# Substitutions in a minibinder against a PaaI family thioesterase

The target was a PaaI family thioesterase from Actinomycetes.

Target sequence: MAVTDTDGTDLDFVARWNRLCSGRGDIAGTLGISPISGNKEEVVLRLDLHPGIAQPAGMFSAAALFGLSDIAGTFLAMEHMTLPGSFPLAVQSNLHLLGNVREGTAEARARLIKAGRTLVVTDTTVSTVGDGRLLASVQTTYLNPA

Starting minibinder: FLIELAKPALREFNRRHPMTDDKEATINITLTPLTPDEADDDDDGGGPKYRLTVVASVRRKPN

All structures and binding outcomes described here were predicted by computer, and none was measured.

## The binder's helix

Round 1 tested R11L in the binder's helix, where Arg11 had no lasting contact with the target. The modelled interface improved, and this became the best design so far. Leu11 only grazed target Ala63, while binder Ile3 reached target Ile71 and binder Asn14 reached target Gln55. Leucine may have suited the nonpolar neighbor better than a charged chain did, though so light a contact is a thin explanation.

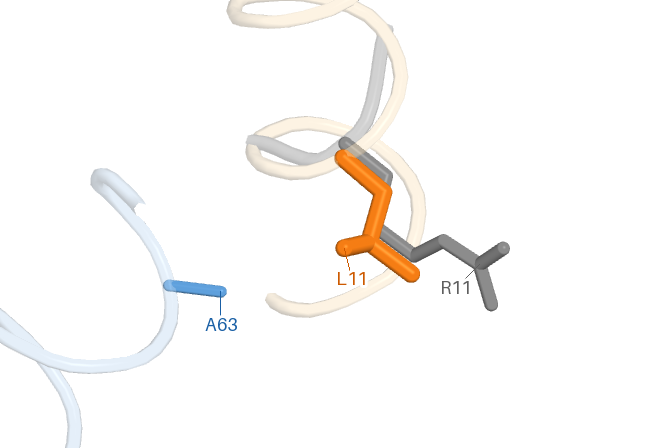
R11L beside target Ala63, with the old side chain in gray, the new one in orange and target residues in blue. Only one of the repeated predictions is pictured each time, with dashes for its possible hydrogen bonds; a bond that most other predictions lack is treated as absent in the text.

In round 2, E4Y replaced a glutamate that rested against target Ile27. The design ranked lower. Tyr4 kept that contact and added a hydrogen bond to the same residue's backbone, but binder Ile3 lost target Ile71. The ring may have nudged the start of the helix out of place.

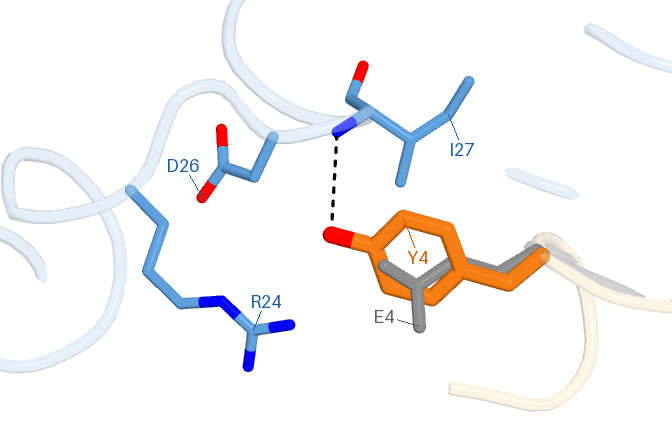
E4Y with target Arg24, Asp26 and Ile27.

Round 3 made the substitution K7A, shortening a lysine that brushed target Ile27, Thr30 and Ala63. The prediction was essentially unchanged, and the substitution was not kept. Ala7 had no steady partner, which suggested that the lysine's glancing contacts had contributed little.

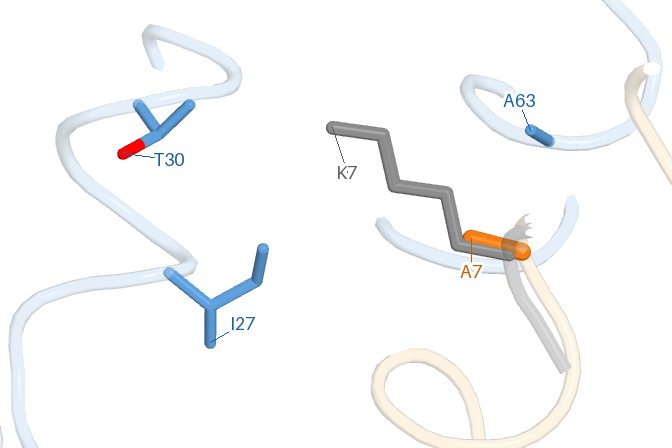
K7A with target Ile27, Thr30 and Ala63.

Binder Leu2 lay against target Phe66 and Ala90, and its backbone hydrogen-bonded to target Asp70. Round 4 changed it with L2H, and the design came out far behind in the prediction. His2 preserved these contacts and even added a hydrogen bond to target Ser93. Burying a polar ring in a largely nonpolar site probably cost more than the bond returned.

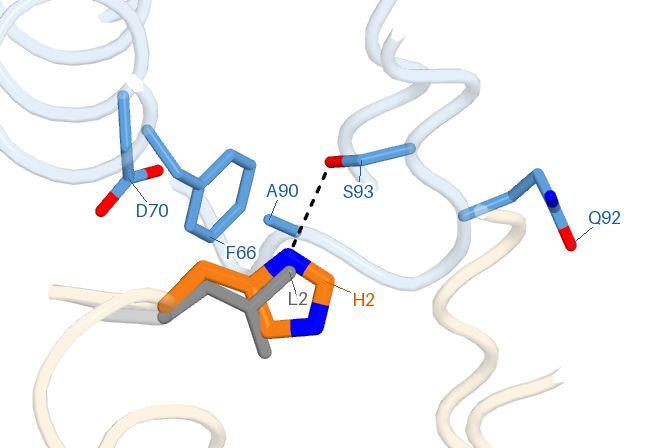
L2H among target Phe66, Asp70, Ala90, Gln92 and Ser93.

## The paired strands

Round 5 introduced I29M in the binder's first strand, where Ile29 touched target Phe66 and shared backbone hydrogen bonding with target Ser93. The design ranked about level, so isoleucine stayed. Met29 retained both interactions and also reached target Leu95, apparently serving as an equivalent hydrophobic filler.

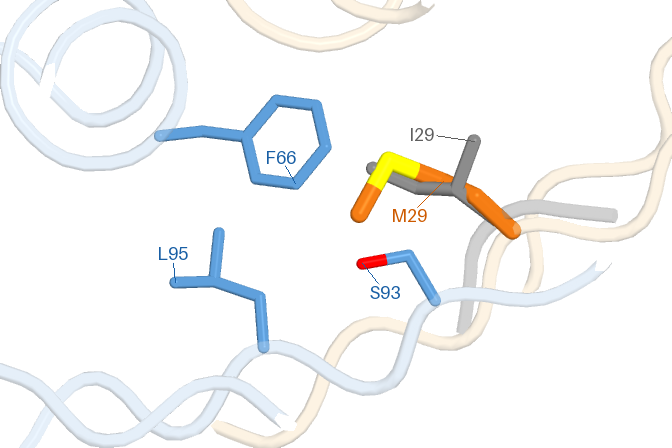
I29M with target Phe66, Ser93 and Leu95.

At the start of that strand, Glu24 leaned on target Leu98. Its substitution in round 6, E24F, was computed to be unfavorable. Phe24 still met the leucine, but binder Lys61 lost its hydrogen bond to that residue's backbone. The glutamate may have helped position the lysine, something an uncharged ring would do less well.

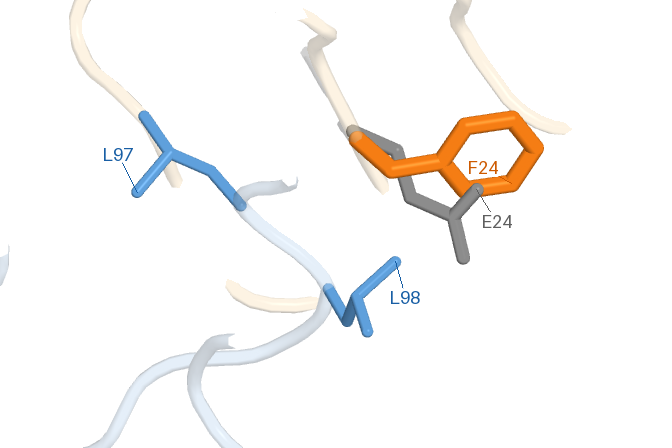
E24F near target Leu97 and Leu98.

Round 7 tested L31N. Binder Leu31 sat against target Leu89 and Val91 and was paired with the valine through the backbone. The modelled interface deteriorated. Asn31 stayed with the valine and gained a hydrogen bond to the backbone of target Ala90, but let go of Leu89. A small amide was probably poor cover for this hydrophobic patch.

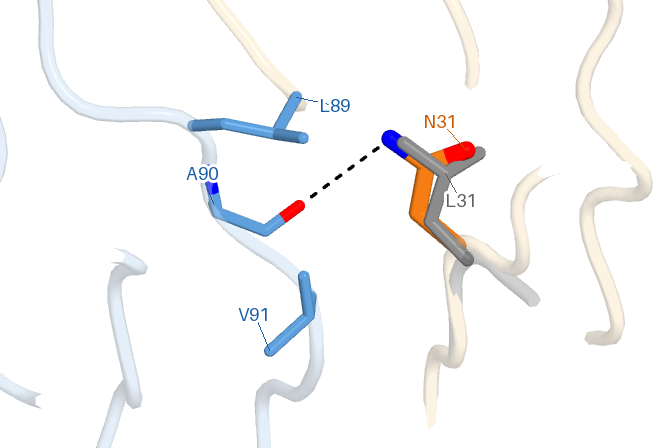
L31N with target Leu89, Ala90 and Val91.

With I29Q, round 8 returned to the isoleucine beside target Phe66 and Ser93. This variant ranked lower, although Gln29 kept both the ring contact and the backbone pairing. Since the similarly sized methionine had been tolerated, the likely cause was polarity: an amide gives up water and gains little against a phenyl ring.

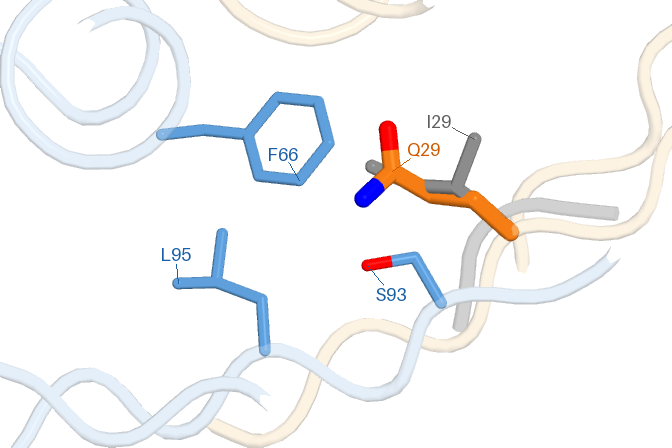
I29Q with target Phe66, Ser93 and Leu95.

## The end of the helix and the adjoining loop

In round 9, D21E lengthened a loop aspartate that skimmed target Met59 and Asn100. It was expected neither to help nor to hurt, and was set aside. Glu21 settled more fully against the methionine, but with the charge unchanged, the extra reach seemed to matter little.

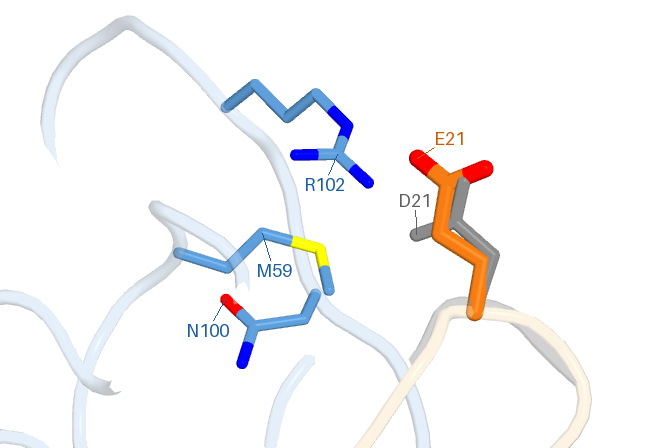
D21E near target Met59, Asn100 and Arg102.

Round 10 applied F13Y to the helix residue lying against target Ala62 and Leu97. The ranking hardly moved, and phenylalanine was retained. Tyr13 held the same partners, so the site appeared to accommodate the hydroxyl. Elsewhere, gains and losses may have cancelled: a hydrogen bond to target Gln55 passed from the backbone of binder Met19 to that of Pro18, binder Asp21 formed a salt bridge with target Arg102, and binder Ile3 lost target Ile71.

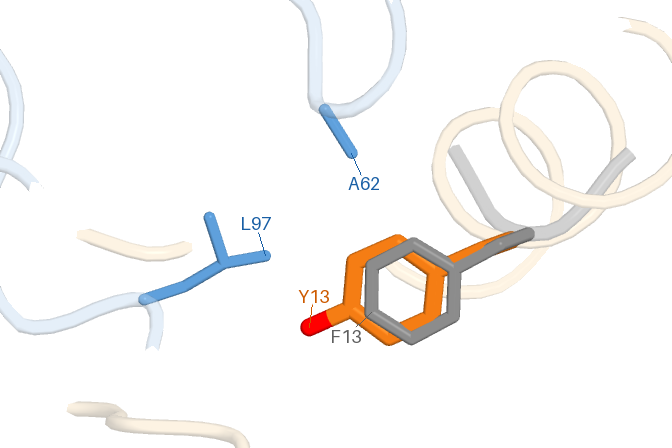
F13Y with target Ala62 and Leu97.

Binder Asn14 touched target Gln55 and Ser61 and hydrogen-bonded to the backbone of target Ala62. Round 11 replaced it through N14L, and the modelled interface deteriorated sharply. Leu14 kept only the serine contact, and binder Leu10 and Phe13 both parted from Ala62. Leucine's side chain cannot form hydrogen bonds, so the helix had probably lost a polar anchor.

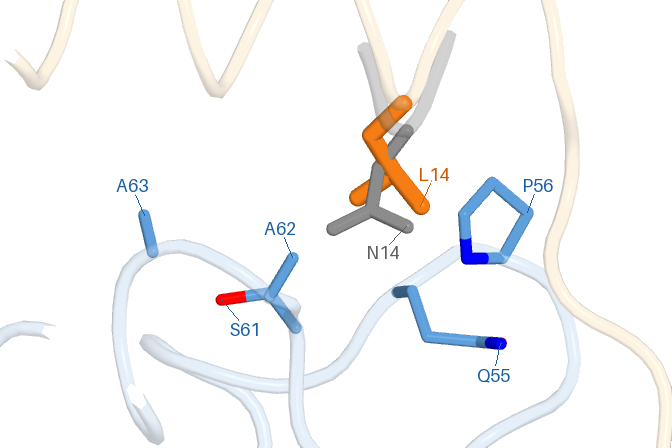
N14L with target Gln55, Pro56, Ser61, Ala62 and Ala63.

## The hydrophobic contacts of the strand and amino terminus

Round 12 made the substitution I27L in the binder's strand, where the isoleucine met target Leu95 through both side chain and backbone. The design came out behind in the prediction. Leu27 kept those interactions and added target Leu97, while binder Leu10 lost target Ala62. The branch next to isoleucine's backbone favors strands, and moving it outward may have disturbed the fit.

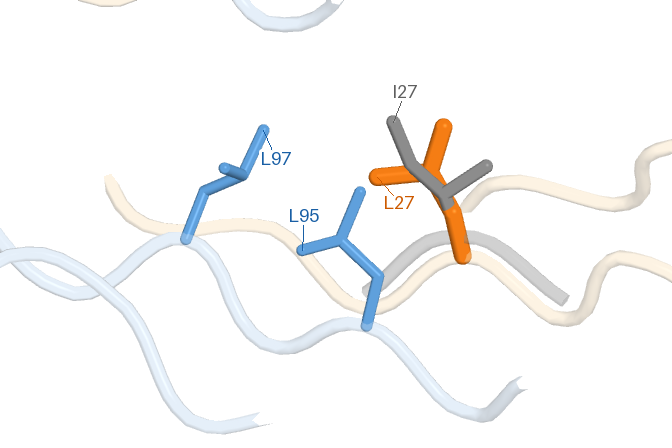
I27L with target Leu95 and Leu97.

The binder's first residue, Phe1, nestled among target Ile71, Thr74, Phe75 and Phe87. F1L, in round 13, was expected to hurt binding. Leu1 no longer reached Phe75, and binder Ile3 lost target Ile71. The smaller side chain presumably underfilled a pocket with aromatic walls.

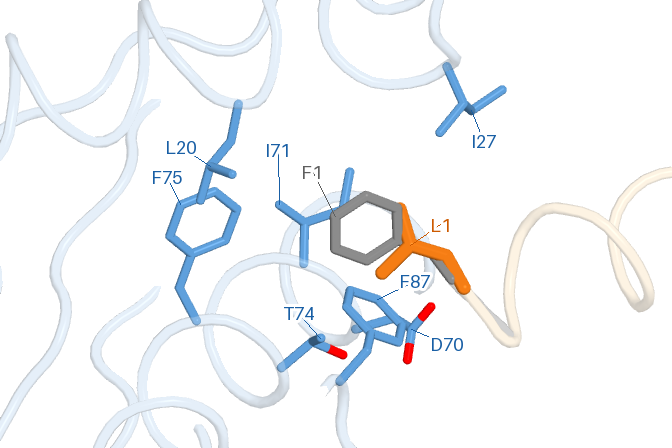
F1L among target Leu20, Ile27, Asp70, Ile71, Thr74, Phe75 and Phe87.

Round 14 tried L2Y at the leucine that contacted target Phe66, Ala90 and Asp70. The design ranked lower. Tyr2 kept those partners, spread onto target Val91, Gln92 and Ser93, and hydrogen-bonded to the valine's backbone. Farther along the helix, binder Leu10 lost target Ala62 and binder Asn14 lost target Gln55. As with histidine, a rigid ring bearing a polar group seemed to fit less well than leucine, despite the added contacts.

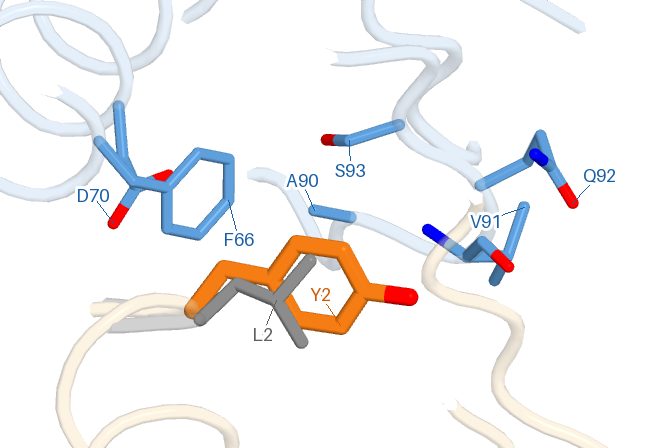
L2Y among target Phe66, Asp70, Ala90, Val91, Gln92 and Ser93.

## The site around target Ala62

In round 15, N14D put a charge on the binder residue that touched target Gln55 and Ser61 and bonded to the backbone of Ala62. The substitution was computed to be favorable and joined R11L in the best design so far. Asp14 hydrogen-bonded to the backbones of both Ala62 and Ala63. These residues begin a target helix, where free backbone NH groups welcome a carboxylate. Such helix capping would explain why aspartate outranked asparagine and why leucine fell so far behind. The binder's loop also drew in, with Met19 and Asp21 hydrogen-bonding to target Asn100 and Thr20 meeting target Met59, although binder Ile3 and Leu10 lost target Ile71 and Ala62, respectively.

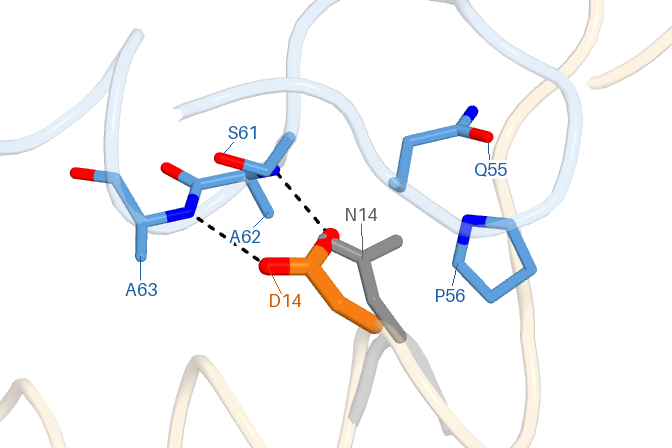
N14D with target Gln55, Pro56, Ser61, Ala62 and Ala63.

## The binder's acidic loop

Round 16 tested D41A in a run of aspartates, at a position with no stable target contact. The design ranked about the same, and the substitution was dropped. Ala41 was equally detached, so this charge probably played little part in recognition.

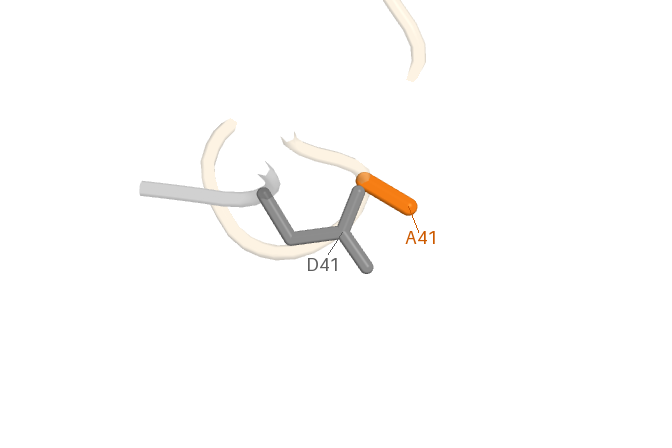
D41A, with no target residue near enough to be drawn.

Neighboring Asp42 also lacked a steady partner, and round 17 replaced it through D42A. The prediction again showed no real change, and aspartate was kept. Ala42 likewise stayed clear of the target, the likely reason for the indifference.

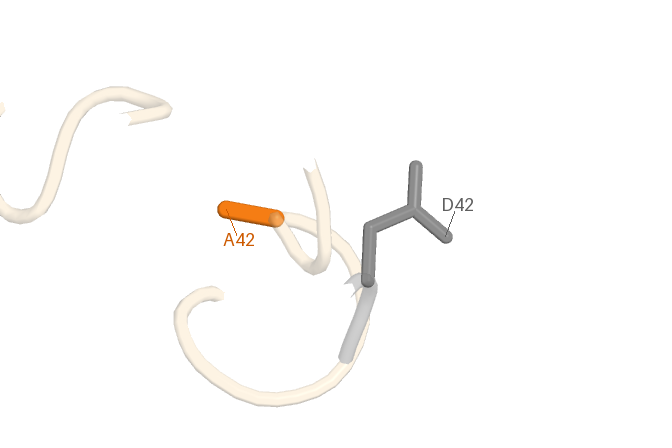
D42A, with the old binder laid onto the new pose and no target residue near enough to be drawn.

## What the target wants from a binder

The best design overall came from round 15 and carried R11L and N14D. It ranked far higher than the starting design, and its interface was predicted with confidence.

Final minibinder: FLIELAKPALLEFDRRHPMTDDKEATINITLTPLTPDEADDDDDGGGPKYRLTVVASVRRKPN

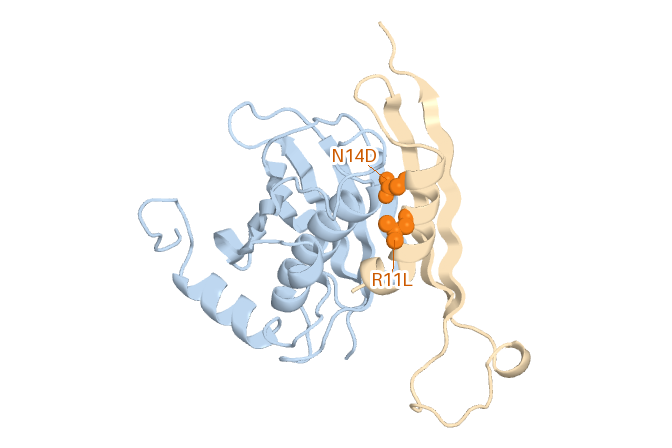
The whole final complex, with the target in pale blue, the binder in pale orange and the side chains changed by R11L and N14D as orange spheres.

The predictions favored a largely hydrophobic binding face with a well-placed polar anchor. At binder position 14 they preferred aspartate, whose short carboxylate met the backbone of target Ala62 and Ala63. They favored phenylalanine at position 1 in the pocket lined by target Phe75 and Phe87, leucine at position 2 against target Phe66, and leucine over arginine at position 11. Position 13 accepted phenylalanine or tyrosine. Binder Ile3 and Leu10 also lay against Phe66, but were never varied.

Along the strand paired with target Val91 to Leu97, the predictions favored isoleucine at binder position 27, isoleucine or methionine at 29, and leucine at 31. The substitutions tried at 7, 21, 41 and 42 made little difference.

The predictions disfavored polar side chains at the hydrophobic positions 2, 29 and 31, aromatic rings in place of Glu4 or Glu24, a smaller residue at position 1 and, strongly, leucine at 14. New hydrogen bonds at positions 2, 4 and 31 all came with lower rankings, so the predictions appeared to reward an added bond only where the whole side chain suited its surroundings.